# Side-chain swaps in a nanobody against a thioesterase-like protein

The target was a bacterial fluoroacetyl-CoA-specific thioesterase-like domain-containing protein.

Target sequence: MSTNDLKPGLKAEIVTTVDDRLVVKHMGGDGVLSTPNMIGLMERAGIEAVQSHLPEGHTTVGFEVHVKHFGATPKGKKVTVRAELLEVDGRKLRFKVEAHDEDKKVGEGTHRRAIIAIQRKE

Starting nanobody, numbered sequentially along the chain: EVQLVESGGGLVQPGGSLTLSCAASGFTVSSYLMAWYRQAPGKKRELVAFIVDFDFTNYMDSVKGRFTISRDNAKNSVYLQMNSLRAEDTAVYYCAALDVETLEESWGQGTLVTVSS

Predicted complex (target, then binder):
């Protein structure tokens, strides 16, 4: 596995509208972005930040999430989620992750992923 | 009992389209890395596309823009939409599930796609 291109500073951004698939409704109304879905978007941003820099037949899987979700984002509003690769330690990667809605930062923290092979050489 | 059942294969002309389906039972497709592989005659089985986590998708270069992997969590199913088919896409297509913690793989029986005039 070659990881020569895999170095700190790689980043990705996901912009999406909070819809029925992403909300929790125990807060009343039409719902707000759930913490698990914010984290899922952060995980996806981490994958997107590094995927093109991995050898063919490899990807990453998450194993650590260390985030706070401190702002509510109502259904219908856009949320922007960013990941930036901070550290490469062998097959283990550490990311800074953030989420913002149209008005404010709503979450941030760190996330770790491990590189795995999903198509083996012969 | 983990099972993956592919369907949708058949004979199609170049430039045509097919949708492959993979119905899963015994596990939840949203919790696994789901992938399509193919094996052409005389060639090694190769990864075509995968979907993981919050619908992150990736494709081998030769199918980008023509193939789309997706999943429907309510139906516990994964799909491969194949457009602009070419003769070199002729292969047996396999649905696979990878347990990301154990790296154990589960495979379907395969469905044949033939692209020929």

Every structure and every change in binding came from computation, not measurement.

## CDR2 and the target's helical face

Trial 1 made the swap F54I in CDR2 of the starting design, the first template. The binder's F54 had rested on target G40. The F54I variant was predicted to bind worse and was dropped. It could not be placed reliably on the target, so its contacts were unknown. Glycine leaves a helix surface exposed, and a flat ring probably covered that spot better than a branched chain.

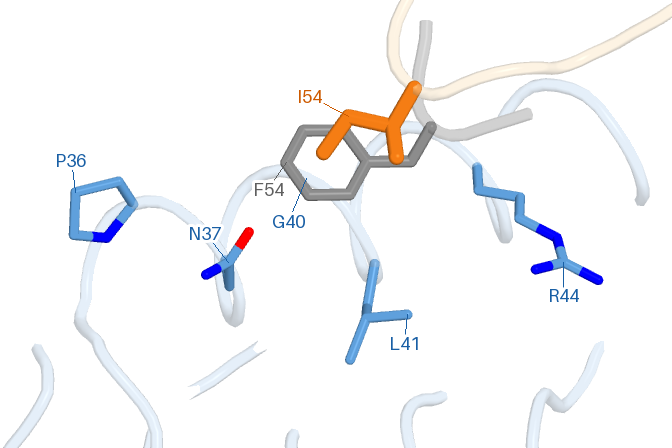
F54I near target N37, G40, L41 and R44, with the old side chain gray, the new one orange and target residues blue. Each close-up shows one of several predicted models, with close polar atoms joined by dashes; the text follows the consensus of the predictions, so the two can differ.

Trial 2 tested F56Q, also in CDR2, where the binder's ring lay across target I47, E48 and Q51. With F56Q in place, predicted binding fell. No dependable model of the complex emerged, but a flexible, polar glutamine would plausibly make a poor cover for the hydrophobic I47.

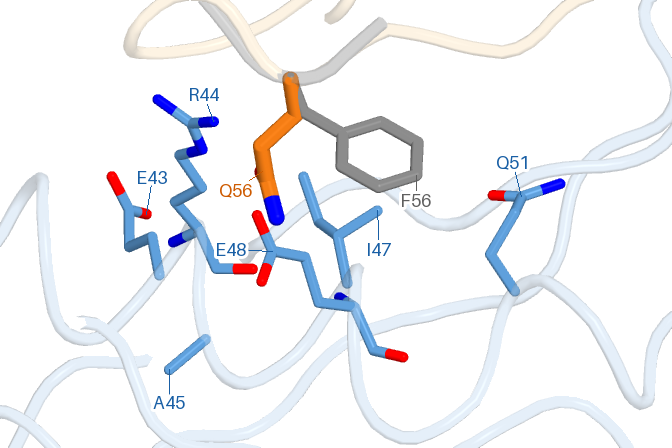
F56Q, overlaid on the template's pose, near target R44, I47, E48 and Q51.

Trial 3 combined F56L/V100W, changing the same ring and a CDR3 valine that touched target V61. The sequence containing both was predicted to bind more loosely. Its position on the target was uncertain, and neither lost coverage at 56 nor crowding at 100 could be singled out as the cause.

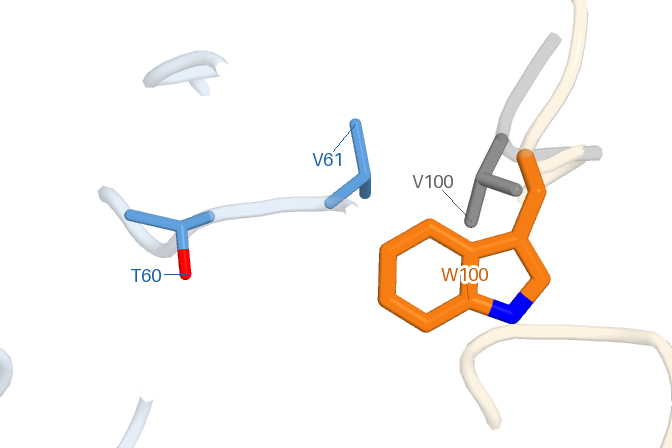
V100W, overlaid on the template's pose, beside target T60 and V61.

Trial 4, F56V, put a small hydrophobic residue in place of the ring on target I47, E48 and Q51. For this variant, computed affinity fell relative to the template. Its contacts were unresolved, though valine was probably too short to span that patch.

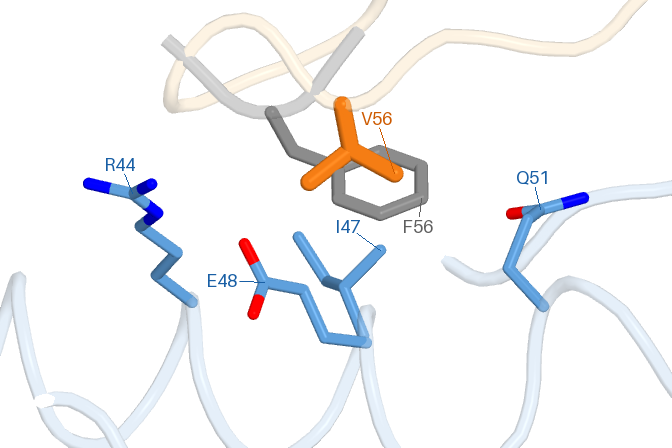
F56V with target R44, I47, E48 and Q51.

Trial 5, F56W, offered the same patch a larger aromatic ring. In this binder, the swap reduced predicted binding. Again the model settled on no clear arrangement. The result suggested that ring size and shape mattered as well as aromatic character.

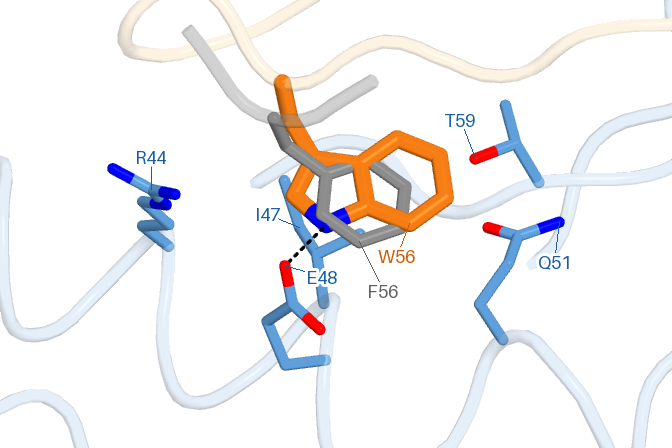
F56W among target R44, I47, E48, Q51 and T59.

Trial 6 paired L33H/F56L, altering the binder's CDR1 contact with target I118 along with the ring on the helix. This variant was expected to bind far worse and was set aside. It gave no trustworthy structure. Disturbing separate hydrophobic contacts together may have been costly, but neither swap was tested alone.

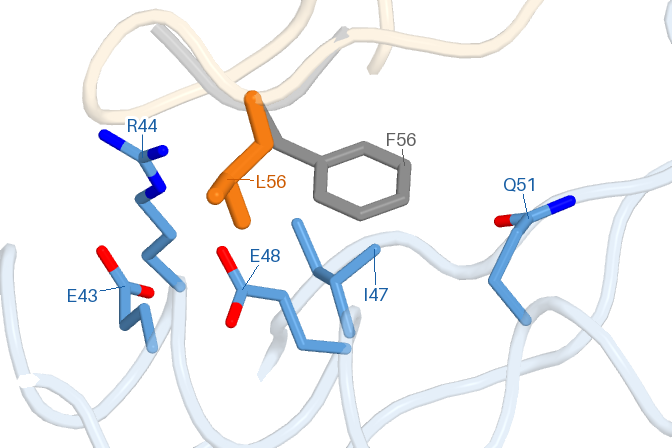
F56L, superimposed on the template's pose, near target R44, I47, E48 and Q51.

Trial 7, D55E, lengthened a CDR2 aspartate that only grazed target R44. With D55E in place, modelled binding fell. The variant's placement was unclear, and with the charge unchanged, the faint original contact did not explain the loss.

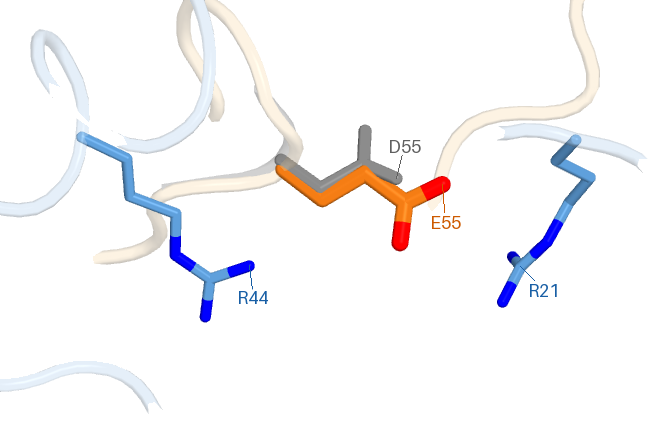
D55E, overlaid on the template's pose, with target R21 and R44.

Trial 8, F56G, removed the binder side chain covering target I47, E48 and Q51. The sequence containing F56G was predicted to hold the target less tightly, so the starting design remained the template. No reliable contacts could be read, but glycine presumably gave up the packing and may also have loosened the loop.

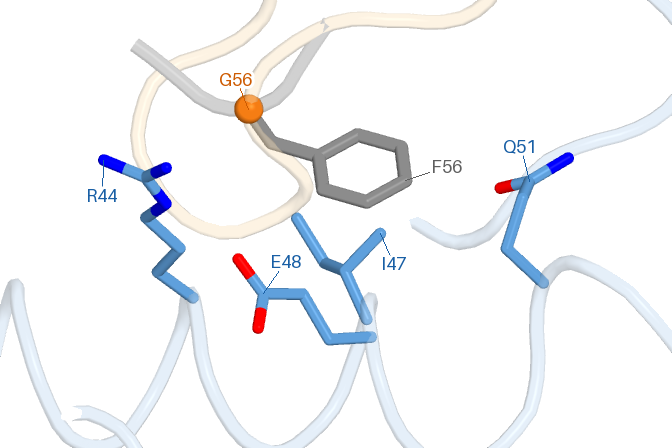
F56G, superimposed on the template's pose, beside target R44, I47, E48 and Q51.

## CDR2 between helix and strand

Trial 9 made V52Q at a CDR2 valine that had only brushed target I47. For the V52Q variant, predicted affinity rose, and it became the template. The binder's Q52 packed against I47 and formed hydrogen bonds to target T59 and the backbone of target T60. Glutamine's length and amide tip probably let it lie along the helix while reaching polar partners on the strand. Elsewhere, binder D53 lost its packing on I47, and binder D61 came near the like-charged target E56.

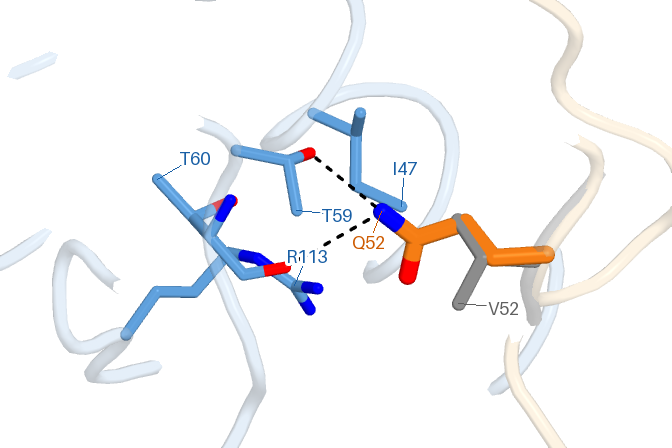
V52Q with target I47, T59, T60 and R113.

Trial 10 tested F54L. In the new template, the binder's F54 touched target L22, N37, G40, L41 and R44, and its backbone hydrogen-bonded to R44. In this binder, F54L reduced computed binding. Leucine kept the hydrogen bond and the contacts with G40, L41 and R44, but missed L22 and N37. That smaller footprint likely outweighed a contact gained between binder K44 and target E122.

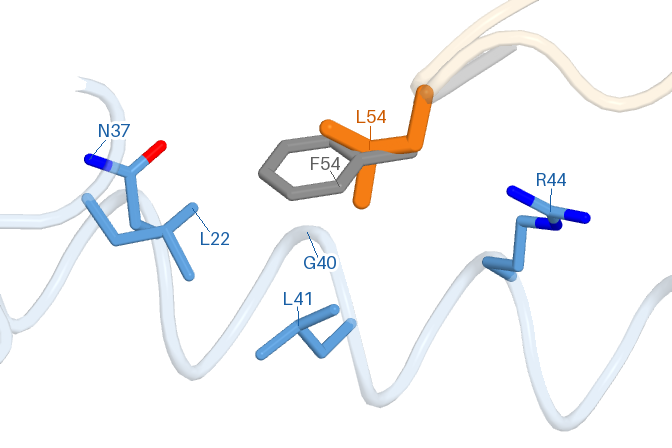
F54L against target L22, N37, G40, L41 and R44.

Trial 11, D53G, removed a CDR2 aspartate lying near another negative charge, target E43. The D53G variant was predicted to bind far worse and was discarded. No convincing complex was obtained. Any relief of repulsion may have been overwhelmed by glycine's flexibility, in a loop that had to position Q52, F54 and F56.

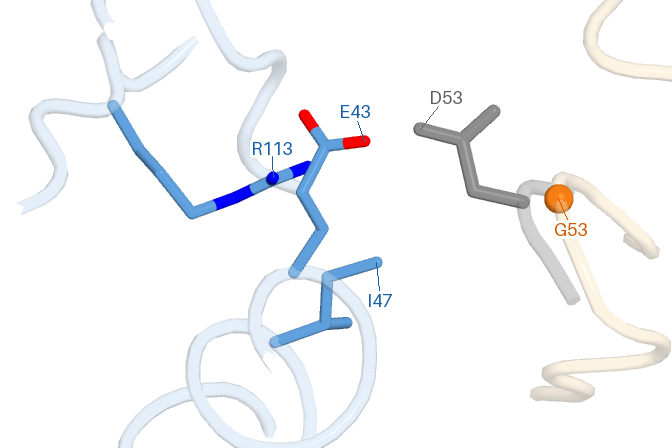
D53G, overlaid on the template's pose, near target E43, I47 and R113.

Trial 12 combined Q52I/V100E. The binder's Q52 had engaged target I47, T59 and T60, while its V100 sat against target V61. With both swaps in place, predicted binding fell sharply. The bound geometry was uncertain. Isoleucine cannot make glutamine's side-chain hydrogen bonds, and glutamate put a charge at a hydrophobic contact, so either could have contributed.

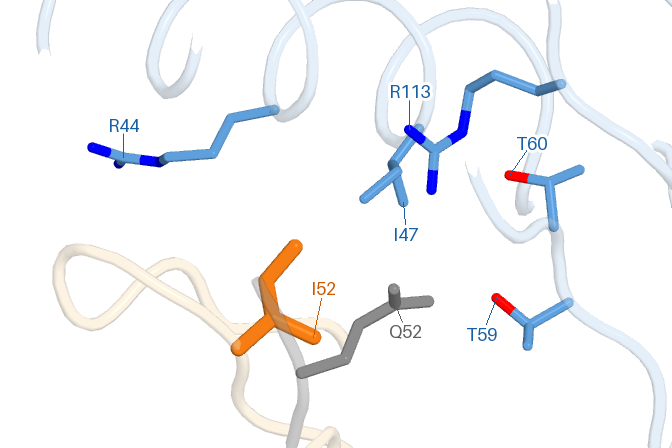
Q52I among target R44, I47, T59, T60 and R113.

## CDR3 and the target's C-terminal segment

Trial 13, L103E, replaced a CDR3 leucine that leaned on target I116. The sequence containing L103E was predicted to bind more tightly and was carried forward. The binder's E103 gave up I116 and made only glancing contact with target K121, while binder L47 lost a backbone hydrogen bond to target Q119. Attraction to the lysine may have helped, but the contacts did not clearly account for the gain.

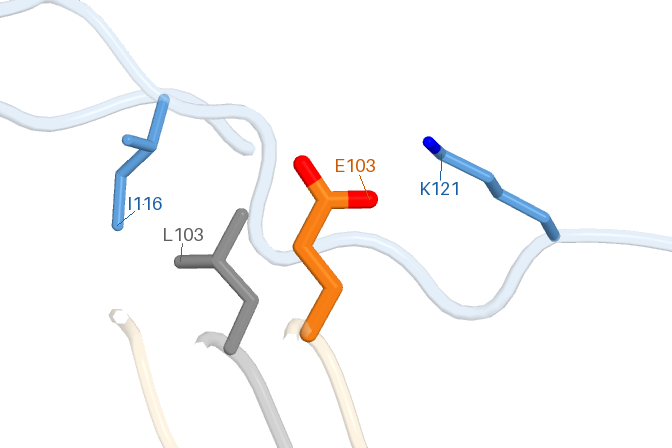
L103E beside target I116 and K121.

Trial 14 tested V100E alone, at a valine now touching target V61 and I116. For this variant, expected affinity fell relative to the template. Glutamate kept both contacts, so the likely cost was holding a charged group against nonpolar side chains. The loss was milder than in trial 12, suggesting that Q52I had also done harm there, although the templates differed.

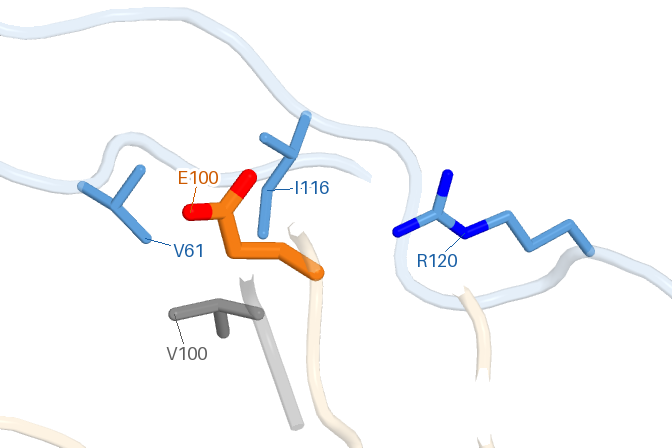
V100E with target V61, I116 and R120.

Trial 15 made E101K/E103L in CDR3. The binder's E101 had no lasting target contact, and its E103 just reached target K121. In this binder, the pair boosted predicted binding and gave the next template. The restored L103 packed on target I116 again, while K101 found no steady partner. This design differed from the trial 9 template only by E101K and had ranked above it by way of trial 13, which pointed to a benefit from that swap. Contacts did not explain it, though overall charge or loop shape might.

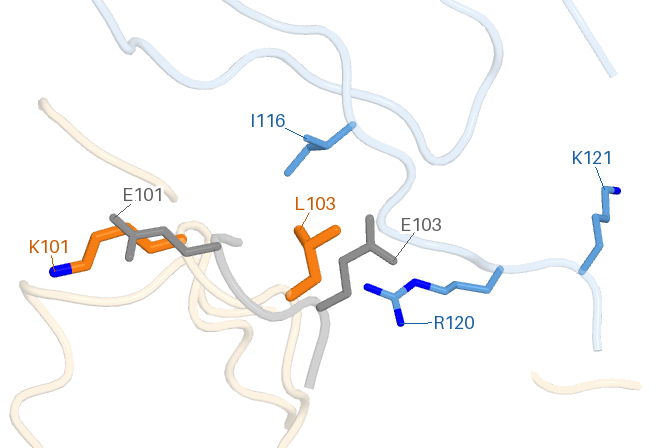
E101K/E103L with target I116, R120 and K121.

## The CDR2 turn beside target R44

Trial 16, F54Y, added a hydroxyl to the binder ring, which in this template lay on target G40, E43 and R44. The F54Y variant showed no clear gain or loss in predicted binding, and the template kept F54. Tyrosine preserved those contacts and the backbone hydrogen bond to R44, and added a hydrogen bond to E43. Binder F56 also gained contact with R44. The new bond perhaps only repaid the cost of taking its partners out of water.

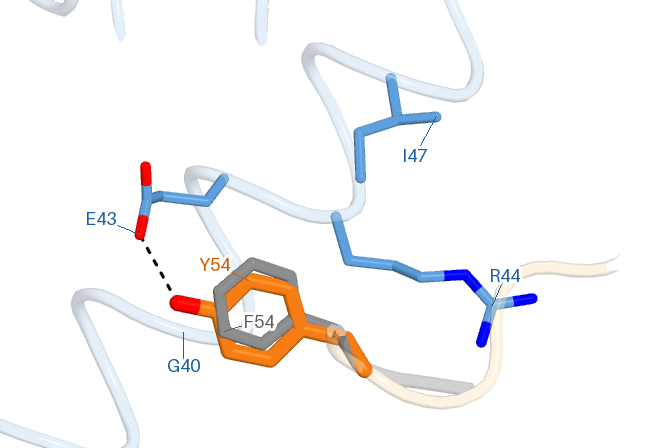
F54Y against target G40, E43, R44 and I47.

Trial 17, D53P, replaced the CDR2 aspartate, which by then only skimmed target I47. With D53P in place, computed binding rose, and the swap was kept. Proline itself scarcely met target R44. However, binder F54 exchanged target E43 for N37 and L41, binder K44 gained target K121, and binder L98 lost target I118. Set beside D53G, which also removed the charge, this suggested that a stiffer backbone helped seat the neighboring ring.

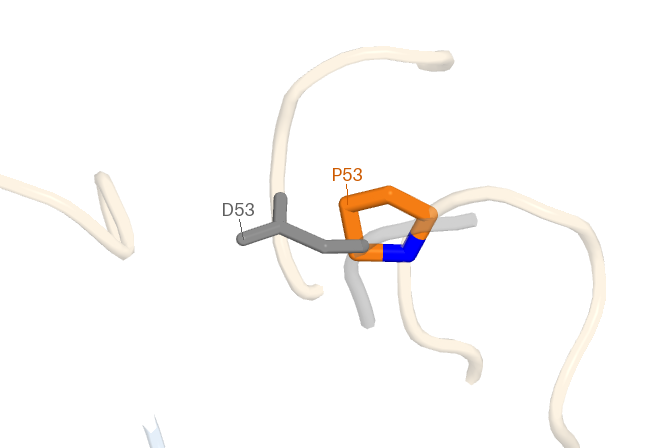
D53P, with no target residue near enough to be drawn.

## The interface as a whole

The best design carried V52Q/D53P/E101K and was predicted to bind far better than the start.

Final sequence: EVQLVESGGGLVQPGGSLTLSCAASGFTVSSYLMAWYRQAPGKKRELVAFIQPFDFTNYMDSVKGRFTISRDNAKNSVYLQMNSLRAEDTAVYYCAALDVKTLEESWGQGTLVTVSS

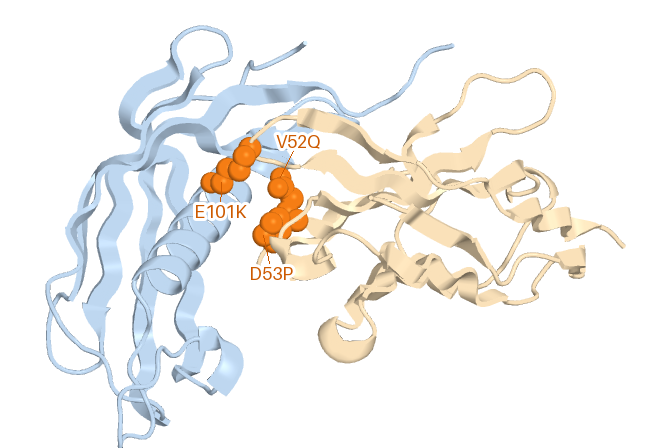
The final complex, with the target pale blue, the binder pale orange and side chains that differ from the start as orange spheres.

The final complex was modelled with confidence, and its interface extended well into the framework. Binder L33, Y37, L47 and F50 gathered around target I118, with Y37 hydrogen-bonding to its backbone. Target R120 formed a salt bridge with binder E105 and packed against binder W107. None of these binder positions was varied alone, so their importance was inferred from structure.

On the target's helical face, the predictions favored an aromatic ring at binder position 54, either phenylalanine or tyrosine, and phenylalanine over every replacement tried at 56. They favored glutamine at 52 to hydrogen-bond with the target strand, and proline at 53, probably to brace the loop. In CDR3 they favored a small hydrophobic valine at 100 and lysine over glutamate at 101, while 103 accommodated leucine or glutamate. They argued against glycine at 53 or 56, aliphatic replacements for either ring, a longer acid at 55, and a negative charge against target V61.